# A two-helix minibinder on a DUF7344 surface

The surface that the binder covered combined greasy side chains with exposed charges, and helices with stretches of loop. It belonged to a DUF7344 domain-containing protein from Natrialbaceae, and the sequence used may be just one domain of that protein.

Target sequence: MNQGGNALLSALANRYSRSVIAYFRNTTEDHTSVDDIAAVLARRDHADETQIGIRLHHVVLPKLDAVGIVDYDSRTKTVRYHGHSQLEHLEESLFEFGSKVSRRSE

Starting binder, 69 residues: PPPSRESLERELRALLEDRRRLERQRRVLEEKRRRGSISPSDFRSSMMIVSNALAEAEREIEQVRRALA

This is the structural model for those sequences.
Amino acid sequence: MNQGGNALLSALANRYSRSVIAYFRNTTEDHTSVDDIAAVLARRDHADETQIGIRLHHVVLPKLDAVGIVDYDSRTKTVRYHGHSQLEHLEESLFEFGSKVSRRSE
Amino acid sequence: PPPSRESLERELRALLEDRRRLERQRRVLEEKRRRGSISPSDFRSSMMIVSNALAEAEREIEQVRRALA
Repeated sequence: MNQGGNALLSALANRYSRSVIAYFRNTTEDHTSVDDIAAVLARRDHADETQIGIRLHHVVLPKLDAVGIVDYDSRTKTVRYHGHSQLEHLEESLFEFGSKVSRRSE
Repeated sequence: PPPSRESLERELRALLEDRRRLERQRRVLEEKRRRGSISPSDFRSSMMIVSNALAEAEREIEQVRRALA
């Protein structure tokens, strides 16, 4: 059954979905909060952090959860990244992160 | 009632930036294919993602441009 492939294509058409994947691929941690992701993307894009957080919470993360790329707990606004086996076969530049992000790993 | 002109112009700018990024990524894929530095299977998968995202961006750009006209 290839329904996972079509859902993956649909999810990756969205620019914020690609940005969330890029975020996790450029950090050593596989879990964080929606607020942390929103802050990083807002700094990268010079955009409104609150609006990014709303979009992540209501649209982007539920969609990534549905395809199994993340586990999203909407009550705690926590995200755990799992990836997807098919992402391993995609060219790395598809998930470039535009600027260096501040990480708590330091 | 339709979205404000400012909102539509902001959205258009973001979509054009996304399209430009995707077009660069397509060129990277094509160069890697030419050099033989990407397997045919990985090229097809990556190109399918980029092509689908480009088609989506172009549809959205056209919709916003029509709303601004």

On the target, L9, L12, A13, L90 and L94 formed a hydrophobic patch, bordered by R15 and R18 and by H89, E91 and S93. The binder laid its second helix on the patch, while its first helix reached the arginines and the region around E91.

All structures here were models, and computation, not experiment, decided whether a swap strengthened binding, weakened it or left it alone. Each variant was built on the best design so far, the baseline, and compared with it.

## The rim near target E91 and A13

The first variant, L29->H/E56->M, was predicted to bind about as tightly as the start. Binder L29 had rested on target E91, whereas histidine only grazed target S93. Methionine at 56 settled against target A13 and N14, where glutamate had hardly reached A13. Gains and losses may have cancelled, and neither swap was kept.

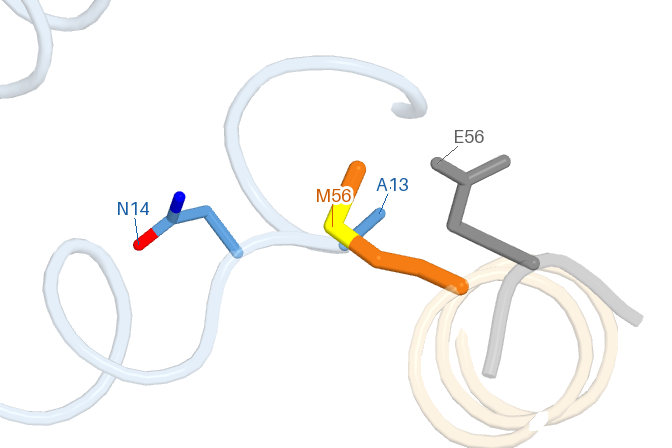
Binder E56->M beside target A13 and N14, with the old side chain gray, the new one orange and target residues blue. The close-ups each come from a single predicted structure, whose polar contacts are dashed; a bond that most other predictions lack is treated as absent in the text.

N52->I was predicted to be harmless but no help, and was set aside. The binder's asparagine had brushed target L9 and A13; isoleucine packed on A13, while binder Q25 stopped packing on target S93. Extra hydrophobic surface here apparently bought little.

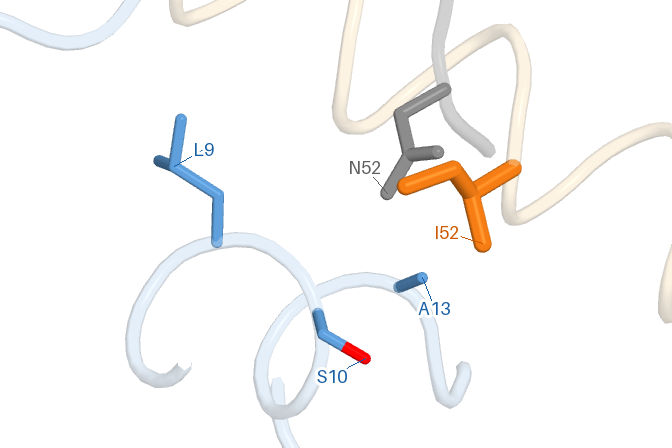
Binder N52->I with target L9, S10 and A13.

With L29->F/I38->K, predicted binding again held level. Phenylalanine kept the contact with target E91 and added target L94, and lysine in the binder's loop replaced packing on E91 with a salt bridge. Exposed salt bridges compete with water, and binder K32 already paired with that glutamate, which may explain the flat result. The baseline stayed.

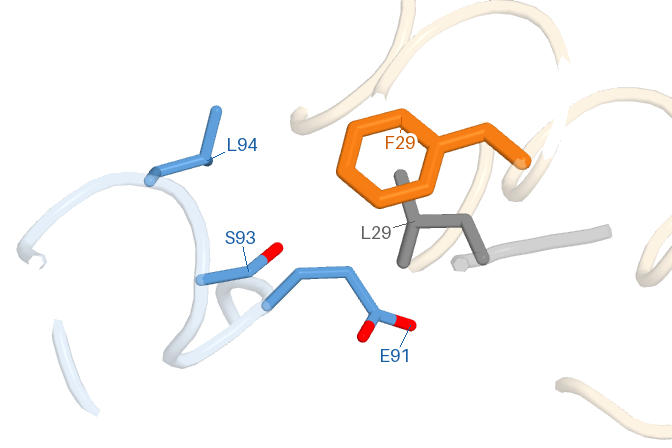
Binder L29->F with target E91, S93 and L94.

## Beside target S93 and L94

Q25->D/V50->L was predicted to bind more weakly and was dropped. Binder Q25 had hydrogen-bonded to the backbone of target S93 and packed on S93 and L94; the shorter aspartate scarcely reached either. Leucine at 50 lay on target L94, as valine had. The lost contacts at 25 were a plausible cause, though the swaps were not separated.

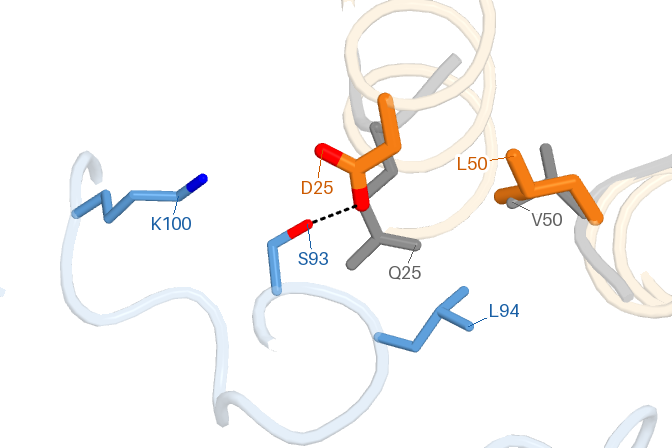
Binder Q25->D/V50->L with target S93, L94 and K100.

L15->T/Q25->N gave a predicted gain and became the baseline. Binder L15 had only skimmed target R15, but threonine's hydroxyl could hydrogen-bond to it. Asparagine at 25 bonded to target S93 itself instead of its backbone, and still packed on L94. Both swaps offered neutral polar groups to polar partners, and neither could take the credit alone.

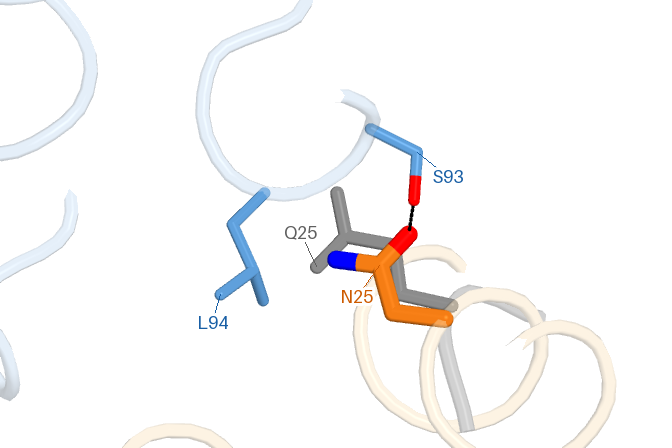
Binder Q25->N with target S93 and L94.

N25->D/E56->K was a poorer predicted binder, so the baseline stood. Aspartate preserved asparagine's contacts with target S93 and L94, and lysine packed on target A13, but binder E60 lost a salt bridge to target R15. Charge may have mattered: the variant put an acid near target E91 and a base on the side of target R15.

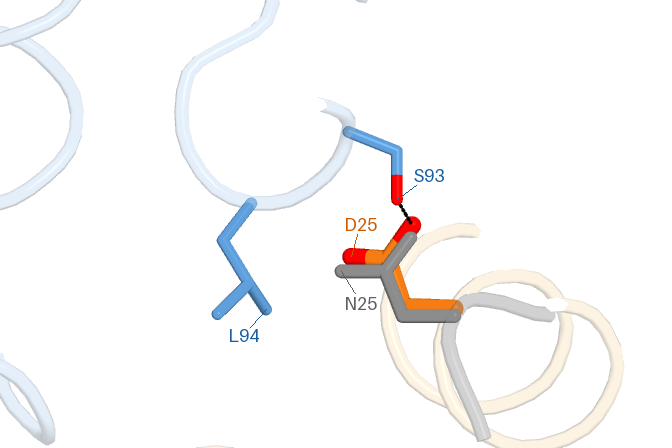
Binder N25->D with target S93 and L94.

## Helix 2 along the patch and the adjoining loop

S46->N was predicted to be helpful and was carried forward. The binder's serine had hydrogen-bonded to the backbone of target E91. Asparagine bonded to the backbones of both H89 and E91 and packed on L90. Loops often leave backbone groups free, and the longer amide, able to donate and accept hydrogen bonds, probably matched them better. The gain came even though binder V50 left target L94 and binder N52 stopped packing on target L9.

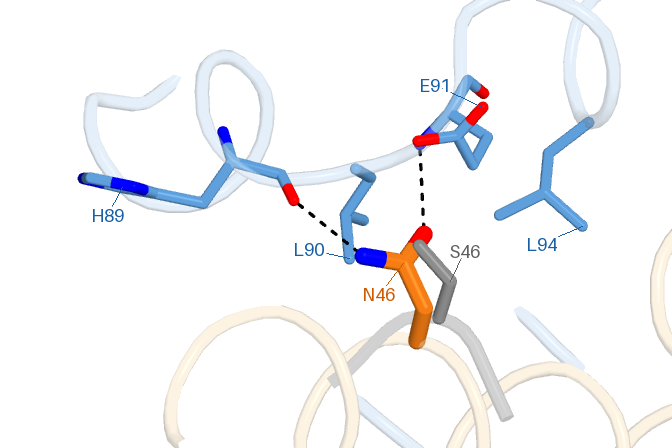
Binder S46->N with target H89, L90, E91 and L94.

A53->Q/E56->Y brought a large predicted loss and was discarded. Both original binder residues had packed on target A13. Glutamine reached instead to the backbones of target L12 and L94 and to R18, while tyrosine packed on A13 and N14 and hydrogen-bonded to N14. Binder D42 lost its bond to target H89. So many new contacts hardly explained the result; perhaps the bulk disturbed a close fit or buried polar groups poorly.

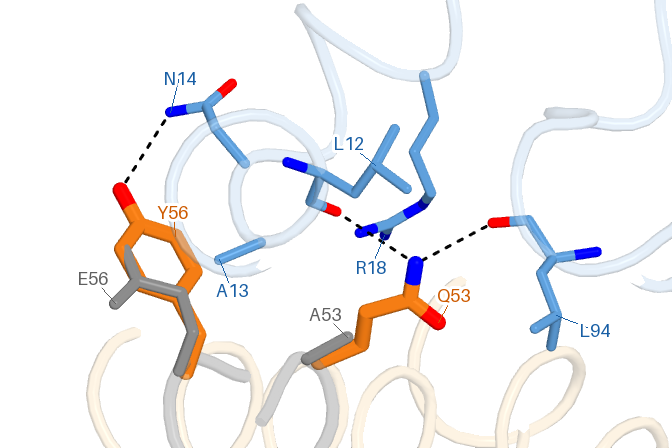
Binder A53->Q/E56->Y with target L12, A13, N14, R18 and L94.

I49->V/V64->L was predicted to bind more tightly, and both swaps joined the baseline. Isoleucine had packed on target L9, L12 and L90; valine, though smaller, kept these and added L94. Binder position 64 had no lasting target contact before or after. Meanwhile binder E11 gained a salt bridge with target R15, along with packing and a hydrogen bond to Y16. Valine may have let the helix sit better, but leucine, which favors helices, could have contributed indirectly.

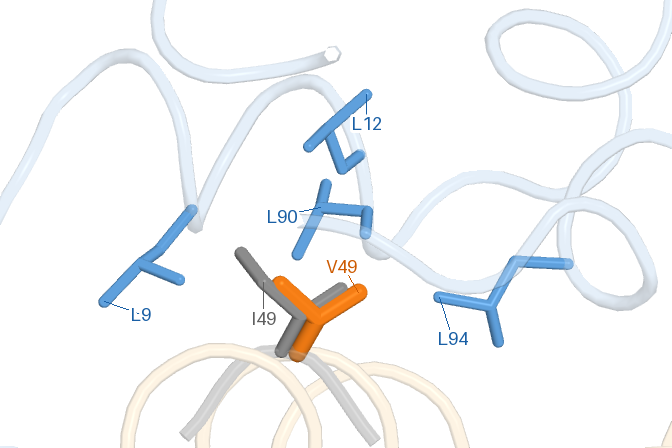
Binder I49->V with target L9, L12, L90 and L94.

## The flanks of the interface

T15->Y made no real difference to predicted binding and was not adopted. By then binder T15 only brushed target R15. Tyrosine packed on that arginine, as aromatic rings often do, but binder E11 lost its salt bridge to R15 and its packing on target Y16, and binder E56 left target A13. It looked like an even trade.

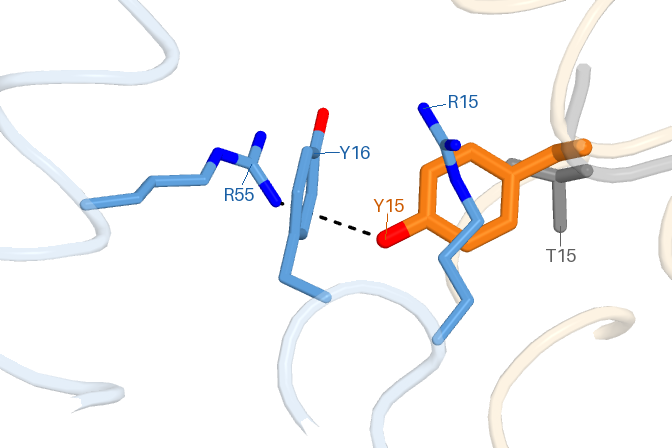
Binder T15->Y with target R15, Y16 and R55.

S45->A was likewise predicted to be neutral, and serine stayed. Either binder side chain made only glancing contact with target L90, so the hydroxyl seemed to do little for the interface.

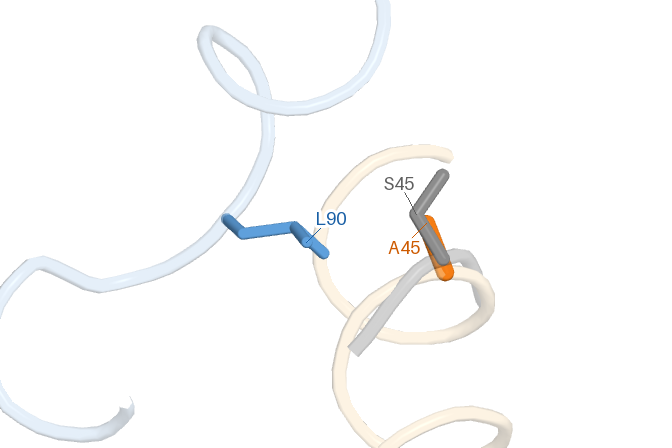
Binder S45->A beside target L90.

N25->T was expected neither to help nor to hurt. Like asparagine, the binder's threonine hydrogen-bonded to target S93 and packed on L94, and it also leaned on E91, which binder N46 ceased to pack against. A different small, neutral, polar residue could apparently do the same job. Asparagine remained.

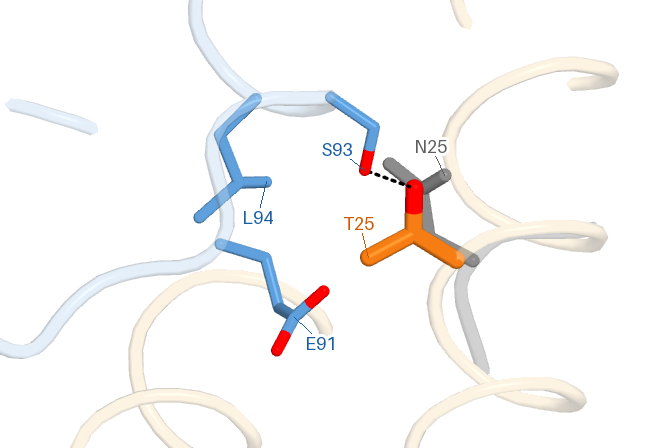
Binder N25->T with target E91, S93 and L94.

For M48->Q/N52->R, the prediction was essentially unchanged. Glutamine packed on target L9 as methionine had, while arginine exchanged asparagine's hydrogen bond to the L9 backbone for packing on target A13. Long polar side chains have carbon stems that can cover hydrophobic edges, which may be why these were tolerated. Neither entered the baseline.

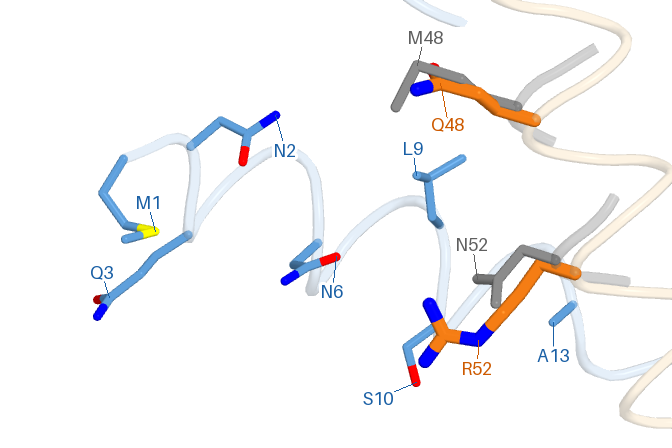
Binder M48->Q/N52->R with target M1, N2, Q3, N6, L9, S10 and A13.

A14->M produced an equally good predicted binder and went no further. The binder's alanine had barely reached target R15 and D45, and methionine packed on both. Laying a greasy side chain on charged residues presumably offered little reward.

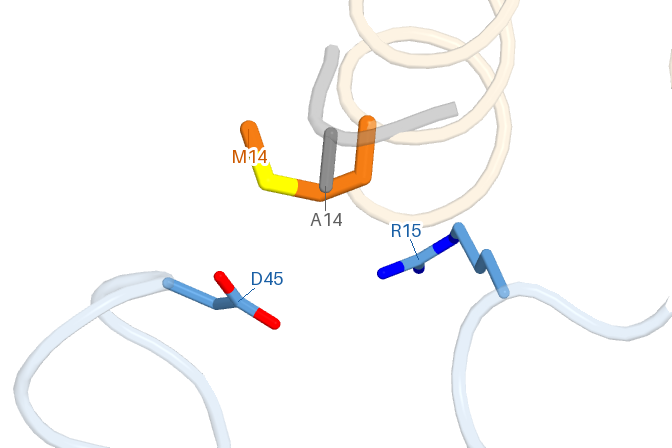
Binder A14->M with target R15 and D45.

## Around the target's leucines

N25->Y/V49->L was expected to hurt binding and was rejected. Tyrosine packed on target E91 and L94 but lacked asparagine's hydrogen bond to S93, and binder L29 lost touch with E91. Leucine at 49 met the same target residues as valine: L9, L12, L90 and L94. The missing bond, a poorer fit by leucine, or both could have been responsible.

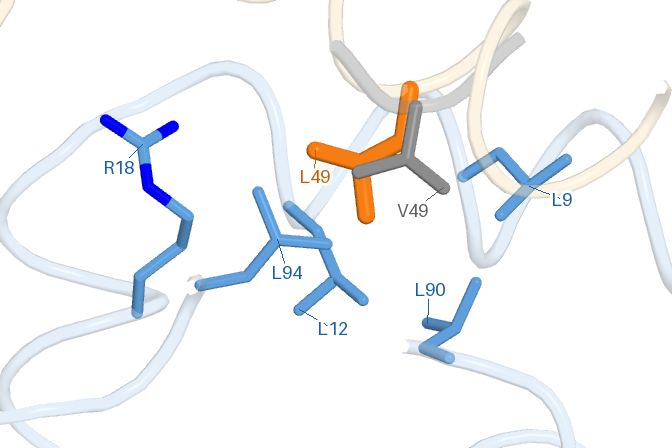
Binder V49->L with target L9, L12, R18, L90 and L94.

N46->G was predicted to be harmful, and asparagine was retained. Without a side chain, the binder lost this position's hydrogen bonds to the backbones of target H89 and E91 and only grazed L90; binder V49 also slipped off target L94. Glycine can loosen a helix too, but together with the serine comparison, this pointed to the amide as an anchor.

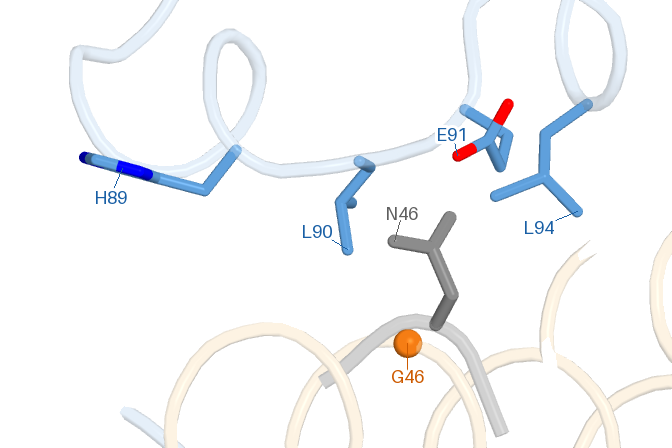
Binder N46->G with target H89, L90, E91 and L94.

D42->G/A53->R was predicted to bind far more weakly and was not kept. Binder D42 had hydrogen-bonded to target H89, and binder A53 had packed on target A13. The variant could not be placed reliably on the target, so its contacts were unknown. Glycine removed the bonding group, and arginine may have been too bulky or repelled by target R15 and R18.

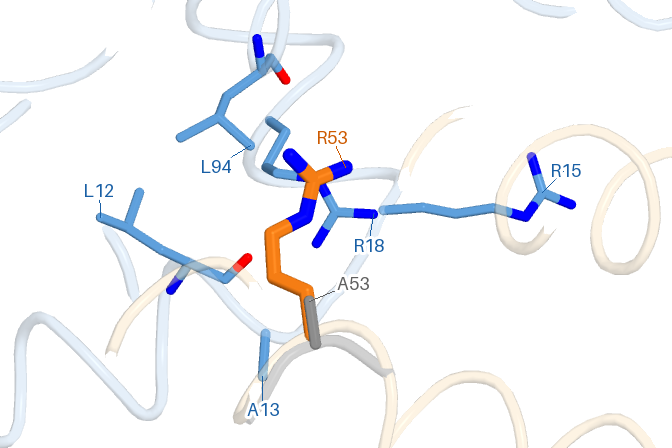
Binder A53->R, laid onto the earlier design's pose, with target L12, A13, R15, R18 and L94.

## The whole interface

The best design carried L15->T/Q25->N/S46->N/I49->V/V64->L. It was a far better predicted binder than the start, and its interface was modelled with confidence.

Final binder: PPPSRESLERELRATLEDRRRLERNRRVLEEKRRRGSISPSDFRSNMMVVSNALAEAEREIEQLRRALA

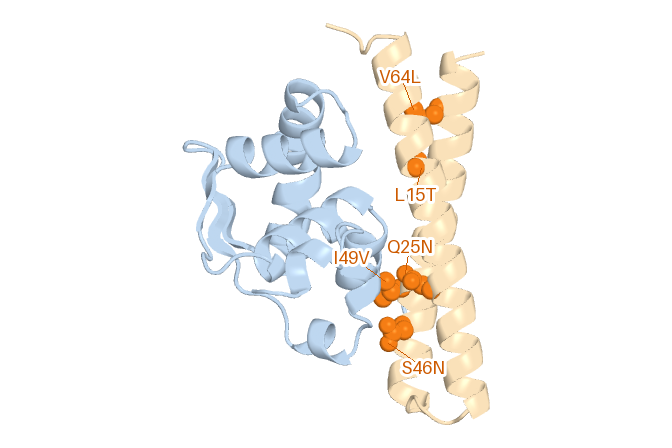
The final complex, with the target pale blue, the binder pale orange and side chains that differ from the start as orange spheres.

## What this target wants

The predictions favored a compact hydrophobic center with polar anchors around it. The clearest case was asparagine at binder position 46, bonding to the backbone of target H89 and E91; it beat both serine and glycine in single swaps. On the target's hydrophobic patch, the predictions favored valine at binder 49 among the leucines and alanine at binder 53 against A13, although that evidence came from paired swaps. At binder 25, they favored a small, neutral hydrogen-bonding residue, asparagine or threonine, facing target S93.

Around this center, the final model paired binder E11 with target R15, R55 and Y16, binder D18 with target R18, binder K32 with target E91, and binder D42 with target H89. These were chemically sensible matches, though none was tested by a swap of its own. Binder positions 14, 15, 29, 38, 45, 48 and 52 tolerated the alternatives tried, without predicted gain from extra bulk.

The predictions argued against glycine at binder 46 and, with the uncertainty of paired swaps, against aspartate or tyrosine at 25 and long side chains at 53, which appeared in both of the large predicted losses. Overall, they favored side chains that fitted closely over those that simply touched more of the target.